# Fitting a nanobody to Arabidopsis DWA2

The starting design is a 115-residue nanobody with no settled position on its target, the WD repeat-containing protein DWA2 of Arabidopsis thaliana. Nothing here is measured: structures and outcomes alike are computed predictions.

Target sequence: MQGGSSGIGYGLKYQARCISDVKADRDHTSFLTGTLSLKEENEVHLLRLSSGGSELLCEGLFSHPNEIWDLASSPFDQRIFSTVFSTGDSYGAAIWQIPEPYGQSNSSTLECVASLDAHVGKINCVLWCPSGNSDKLISMDEQNLVFWSLDSSKKSAEVLSKESAGMRHSLSGGAWNPHDVNSVAATSESSIQFWDLRTMKKNNSIERAHVRNVDYNLKREHILVSADDESGIHLWDLRKTKFPVQELPGHTHWTWAVRCNPEYEELILSVGTDSAVNLWFASASSEHKTSESPVEASRQRVNPLLNSYTDYEDSVYGLAWSSREPWIFASLSYDGRVVIESVKPFLPRR

Starting nanobody: QLQLVESGGGLVQAGGSLRLSCTASGRTYAMGWFRQGPGKEREFVAWISGSGGSTYYADSVKGRFTISRDNAKNTLYLQMNSLKSEDTAVYYCAAEGWSYGLDSWGKGTRVTVSS

In silico complex, binder last:
Amino acid sequence: MQGGSSGIGYGLKYQARCISDVKADRDHTSFLTGTLSLKEENEVHLLRLSSGGSELLCEGLFSHPNEIWDLASSPFDQRIFSTVFSTGDSYGAAIWQIPEPYGQSNSSTLECVASLDAHVGKINCVLWCPSGNSDKLISMDEQNLVFWSLDSSKKSAEVLSKESAGMRHSLSGGAWNPHDVNSVAATSESSIQFWDLRTMKKNNSIERAHVRNVDYNLKREHILVSADDESGIHLWDLRKTKFPVQELPGHTHWTWAVRCNPEYEELILSVGTDSAVNLWFASASSEHKTSESPVEASRQRVNPLLNSYTDYEDSVYGLAWSSREPWIFASLSYDGRVVIESVKPFLPRR
Amino acid sequence: QLQLVESGGGLVQAGGSLRLSCTASGRTYAMGWFRQGPGKEREFVAWISGSGGSTYYADSVKGRFTISRDNAKNTLYLQMNSLKSEDTAVYYCAAEGWSYGLDSWGKGTRVTVSS
């Protein structure tokens, strides 16, 4: 087509909300995504970016009996992933295995490795331990966190501990600290809560309404990014959480998700219900940038928005960087459109 | 707690039209309508994305029903044209809550289509 370049597209035939980088795929840049059809049976798609980077190929197509609200690939095994899904009037979660041979089947049946069934309430997220080569998971409902040990060979998941988050907070998701496997951030309607998995107690919190999503910076040990429905995107230095260290405008409607780049510590992506993906340059650092003078801060202000991708027909909910090719990201809009983009033009010179 | 209140139901002759409304007490994302006819299970009718950019319909109502929303008023609409006796049901508004899933349901509004 003439004019400007656009990303590589792939169409799911149904509504969709979730996409995950397959971090454990060391051979290809791959993503898992799932559908949210209220009318039809649902599907999981395994997508691979072609060697030339010119198209997105479906390498696996699997039936899933329920509407998929969230999906996460295991960081240690490319065949293992979790889904959060509806079960009629409730919501559950399960761990699935993609059958062998990986990446060559489009009609195979997924094997259920485990059901995460220690919840009374509706499960809304599953978090994988990001390091330590462990089969550890957190699952959350609105009231409780459950810490699990997964044994893929026995096809079982064992509850290690379970704890209530308290009555005044409805948990909605979170992120596992990649710099401290004993620490998890949990989001709620009223706060970001920081949990110590050794004690299953809250150590700290940031009071902030309607936090939708959080992500840890992989290079800046103490930096957390948050998105909320009210005031956009905030960067936090977890050593001093009274005020954010930087604020980004977010979107012209609700900011749904934020993702720190796995290699380029200043790059942050966000997606929103304004049908946009925004790429940000975040200059705040975990290092000793101690100038707090209003004049110096004013002089250092630069428009933090590097690019806005707006060629979408509906809200963008899904967002994942590629860990294998960290200048590549995937986005997913509600109408089932997956778009792959490269941010190479915006990379810092090094 | 999100609350959904339906209105606009009533008695109408076959071939007629009705417009249902659903007002939400707070933040909503994707929303839609389900219905439950006499002696039947609740079934999907229509669905609209949070932005209003995408709409979806059950085959039985395509071309006759139109879903829309006014986000400034937190209100969802269902325009029902060319009504048939099989459209007789209690119509429920449903919304995605702040967390994932269909967390909120209205009490329903009754639509009766007489021949």

Numbering runs sequentially along each chain, not by an antibody scheme. Each candidate mutates the working design, the best binder so far, and is compared with it.

## CDR3 and the framework face

We begin with S99T in CDR3, where Ser99 has no assignable partners. The mutation is predicted to enhance affinity, and this becomes the working design. The binder now settles, with Thr99 hydrogen-bonding to target Lys122 and Asn124 and resting against Asn124 and Ser172. Threonine keeps the hydroxyl, and its extra methyl probably helps steady the loop.

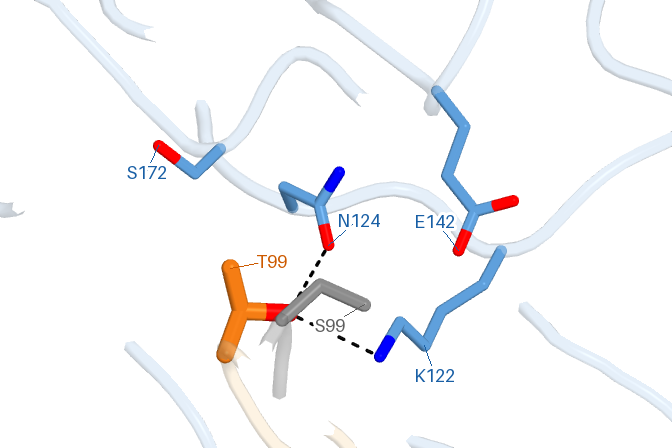
S99T beside target Lys122, Asn124, Glu142 and Ser172, with the old side chain gray, the new one orange and target residues blue. The close-ups each come from a single predicted structure, whose polar contacts are dashed; some don't hold up in repeat predictions, and the text doesn't count them.

W47F/Y56H/W98Y exchanges three aromatics. Trp47 contacts target Leu38 and hydrogen-bonds to Tyr334, Tyr56 leans on target Gln15 and Tyr334, and Trp98 nestles among target Ser172, Ser188, Glu189, His210, Val211 and Arg212. Predicted binding is far worse, and no reliable pose remains. Smaller rings may fill these sites poorly, though no single mutation can be blamed.

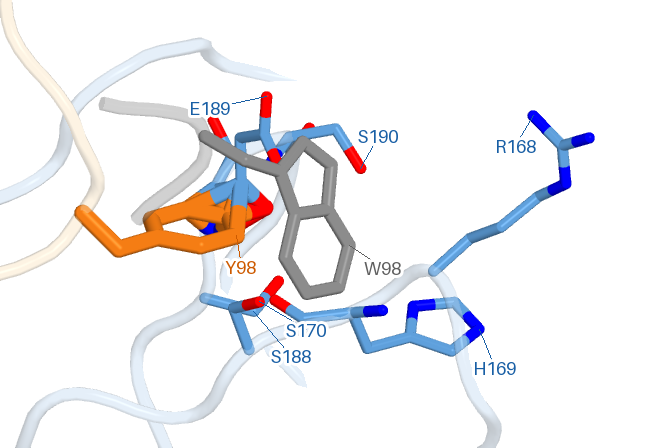
W98Y, with the old binder laid onto the new pose, near target Arg168, His169, Ser188 and Glu189.

A30E/T99S replaces Ala30, which grazes target Tyr334, and Thr99, bonded to target Lys122 and Asn124. The modelled partners associate about as readily as before, so the working design stays. Glu30 hydrogen-bonds to target Tyr317 and Ser99 to target Glu142, while CDR2 trades contacts. A gain at one position may offset a loss at the other.

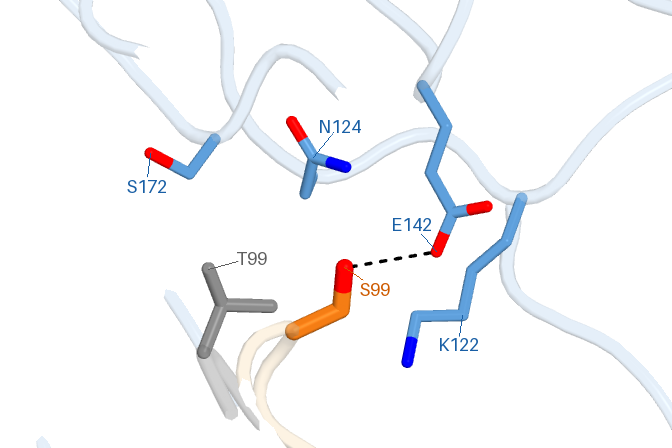
T99S with target Lys122, Asn124, Glu142 and Ser172.

W47S/T99S/G101D repeats that reversion, removes the indole lying against target Leu38 and Tyr334, and charges Gly101, which skims target Trp69 and Lys122. Predicted affinity is far lower. The binder again has no dependable placement, leaving no contacts to explain which mutation matters.

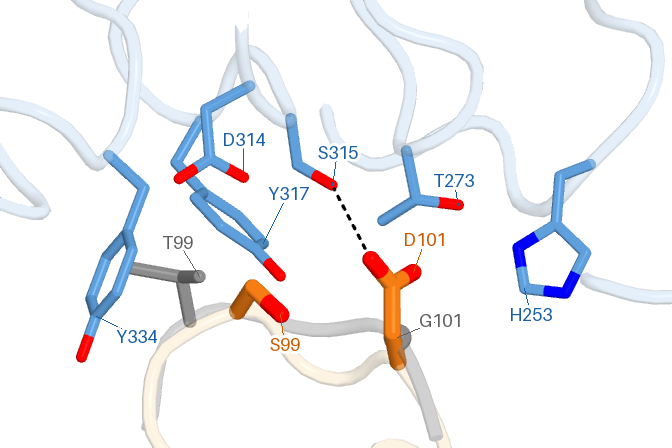
T99S/G101D, with the old binder laid onto the new pose, near target His253, Asp314, Tyr317 and Tyr334.

## CDR1, CDR2 and the polar contacts of CDR3

A30E/W47S/G50P alters Ala30 and Trp47, both beside target Tyr334, and Gly50, which has no lasting partner. The binder appears far better at binding in the model, and all three mutations carry forward. Pro50 sits against target Trp254 and Thr273. Glu30 hydrogen-bonds to target Tyr317 and leans on Tyr334, despite the like charge of nearby Asp314, while Ser47 makes no steady contact. Binder Ser51 switches from target Asp314 to His253 and the Thr273 backbone. Proline plausibly stiffens CDR2 while adding nonpolar surface, but the credit belongs to the set.

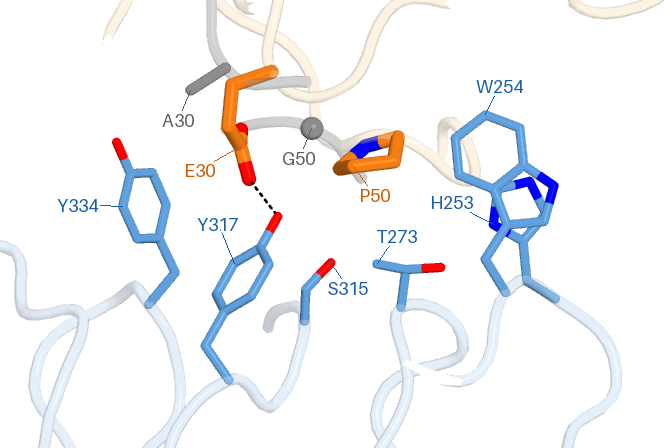
A30E/G50P with target Trp254, Thr273, Tyr317 and Tyr334.

T99S/L102F trims Thr99, now against target Asn124 and bonded to Glu142, and enlarges Leu102, which has no regular partner. The model suggests lower affinity, so neither is kept. Ser99 retains the Glu142 bond, Phe102 only brushes target Tyr334, and binder Tyr29 loses its packing against target Arg212 and Asp229. The added ring apparently does not repay the lost packing.

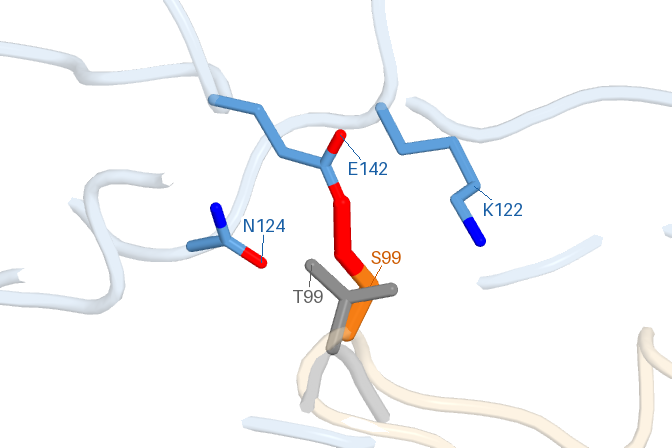
T99S with target Lys122, Asn124 and Glu142.

S49N/T99N/S104Y changes the same Thr99, along with Ser49, lightly touching target Asp314 and Ser315, and the unengaged Ser104. The combination is predicted to reduce affinity slightly and is dropped. Yet Asn49 hydrogen-bonds to both those neighbors, and Asn99 to target Asn124, Glu142 and Ser170. Tyr104 finds no partner, and binder Tyr29 again loses packing. The new bonds may merely replace bonds to water.

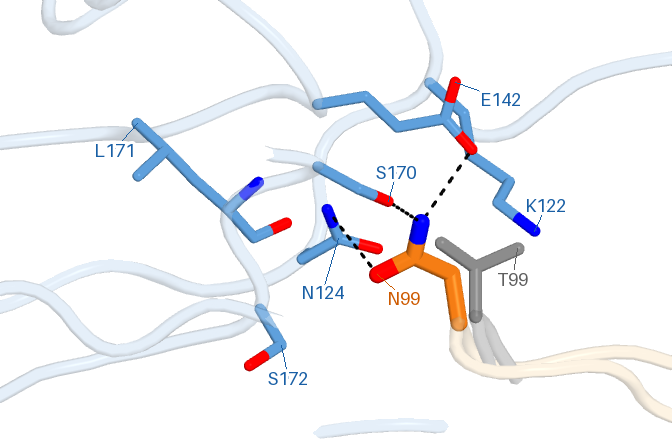
T99N with target Lys122, Asn124, Glu142 and Ser170.

S49N alone replaces the serine that skirts target Asp314 and Ser315. DWA2 is expected to be bound about as well as before, and Ser49 stays. Asn49 hydrogen-bonds to both residues without evident benefit. The previous slight loss therefore probably involves T99N or S104Y.

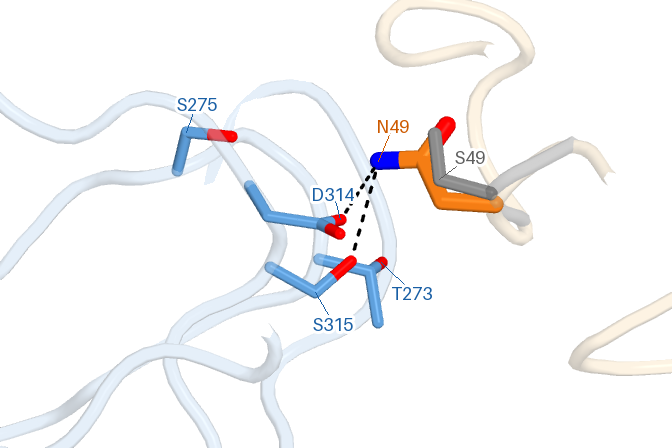
S49N with target Thr273, Ser275, Asp314 and Ser315.

T28F/E30M makes CDR1 more hydrophobic. Thr28 grazes target Trp254, and Glu30 bonds to target Tyr317 beside Tyr334 and Asp314. Modelled association is far weaker, and the candidate is discarded. Phe28 still only grazes Trp254, while Met30 lies against target Trp69 and Tyr334 without the Tyr317 bond. Binder Pro50 and Ser51 lose their packing against target Trp254 and His253. These losses seem to outweigh any relief from charge repulsion.

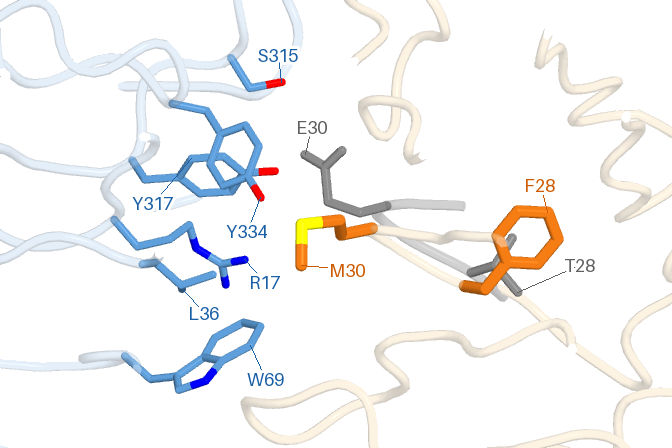
T28F/E30M with target Arg17, Trp69, Tyr317 and Tyr334.

## Framework position 47 and the loops

S47R puts a long, positive side chain where Ser47 has no steady partner. With it, predicted affinity is higher, and Arg47 joins the working design. It lies against target Gln15 and Tyr334 and forms a salt bridge with Asp314. Reach and charge likely both help, and the arginine may also ease the repulsion between that aspartate and binder Glu30.

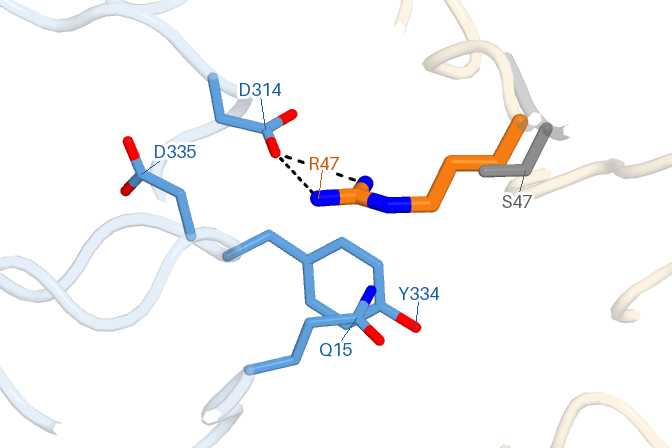
S47R with target Gln15, Asp314, Tyr334 and Asp335.

R47S/G52S/T99S removes that bridging arginine, adds a side chain at the unengaged Gly52, and trims Thr99, here bonded to target Lys122 and Glu142. In the model the binder is slightly worse, so nothing carries forward. Ser47 and Ser99 make only glancing contacts. Ser52 hydrogen-bonds to target Asp314, and binder Arg42 gains a salt bridge to target Asp89, which may cushion the loss.

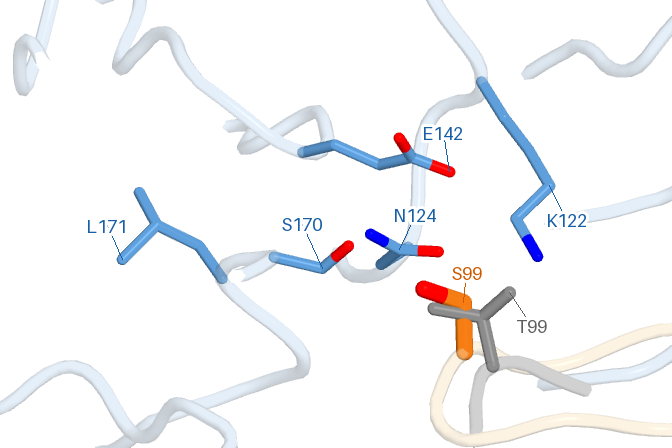
T99S with target Lys122, Asn124, Glu142 and Ser170.

R47S/T99S/L102Y makes the same two reversions and replaces Leu102, now just reaching target Trp69. The model puts affinity far lower, and the working design stands. Ser47 merely brushes target Gln15, Ser99 keeps a bond to target Glu142, and Tyr102 scarcely meets target Leu38 and Tyr91. Little appears to replace the arginine's contacts, though that does not fully explain so large a drop.

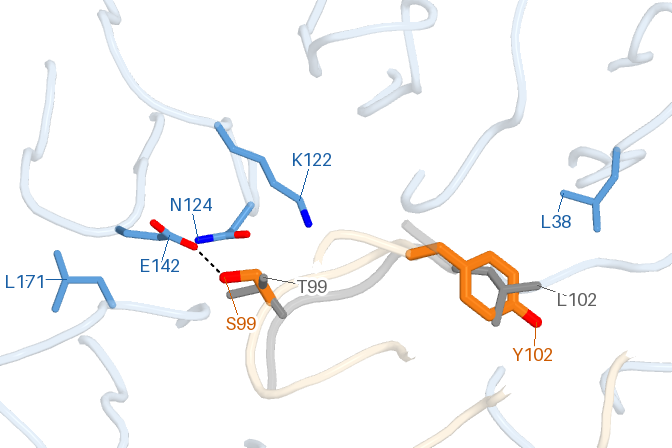
T99S/L102Y with target Leu38, Lys122, Asn124 and Glu142.

## The target surface around His210

S51T/S54R/W98E changes Ser51 and Ser54, which bond to the target backbone at Thr273 and Glu313 respectively, and Trp98, seated against target His210, Val211, Arg212 and their neighbors. Predicted affinity falls sharply, and the set is rejected. Thr51 loses its backbone bond, whereas Arg54 bonds to the backbone of target Tyr312 and Glu313. Glu98 hydrogen-bonds to target His210 and forms a salt bridge with Arg212, but sits near the negative Asp229. Polar contacts are probably a poor substitute for the indole's broad packing, although the CDR2 mutations may contribute.

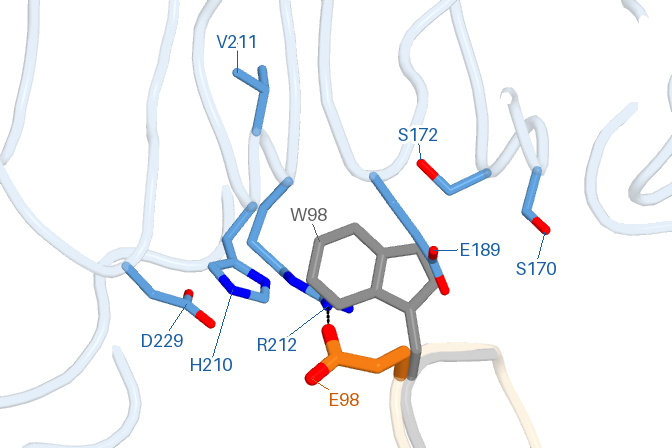
W98E with target Glu189, His210, Val211, Arg212 and Asp229.

R27N/G101W replaces Arg27, which lies on target His210 and Trp254 and forms salt bridges with Asp229 and Glu230, and Gly101, at the edge of target Trp69 and Lys122. DWA2 is expected to be bound far less well, so neither is retained. Asn27 keeps only the Trp254 contact. Trp101 settles against target Leu38, Glu67 and Trp69, bonding to Glu67, but binder Arg47 loses its salt bridge. The new surface seemingly cannot make up for the lost charge pairs, and its bulk may itself shift the binder.

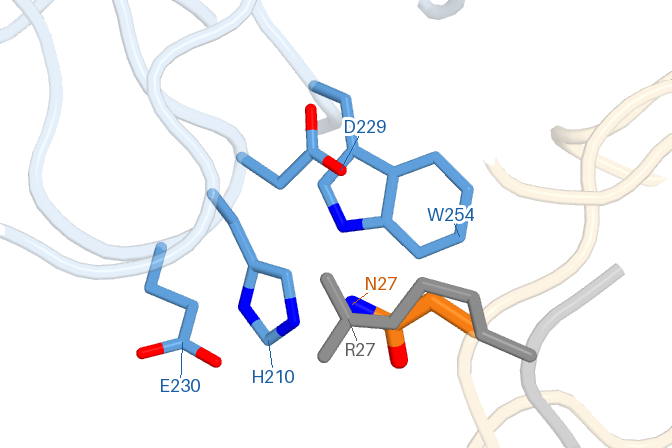
R27N with target His210, Asp229, Glu230 and Trp254.

## The whole interface

The best design is the one produced by S47R, carrying A30E/W47R/G50P/S99T relative to the start. It is predicted to bind far better than the starting nanobody, with a confidently modelled interface.

Final sequence: QLQLVESGGGLVQAGGSLRLSCTASGRTYEMGWFRQGPGKEREFVARISPSGGSTYYADSVKGRFTISRDNAKNTLYLQMNSLKSEDTAVYYCAAEGWTYGLDSWGKGTRVTVSS

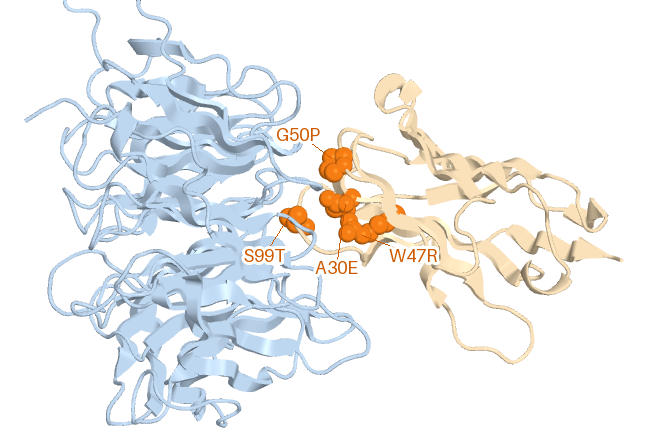
The final complex, with the target pale blue, the binder pale orange and side chains that differ from the start as orange spheres.

In CDR3, the predictions favor a broad aromatic, Trp98, against target His210 to Arg212, and a small, branched hydroxyl residue, Thr99, among target Lys122, Asn124 and Glu142. Binder Tyr100 packs nearby, while Glu96 and Asp103 pair with target Arg17 and Lys122, although these three positions are untested.

Elsewhere they favor long positive side chains facing acidic patches: Arg27 at target Asp229 and Glu230, and Arg47 at target Asp314. They also favor a hydrogen-bond acceptor, Glu30, for target Tyr317, and a compact, rigid Pro50 against target Trp254, with binder Ser51 and Ser54 holding the target backbone. Only Thr99 and Arg47 have their predicted benefits isolated by single mutations.

The predictions discourage combinations that shrink or charge Trp98, remove the arginines, or make positions 28 and 30 hydrophobic. Candidates with bulkier residues at 101 or 102 also fare worse, and extra hydrogen bonds alone, as with Asn49, need not raise predicted affinity.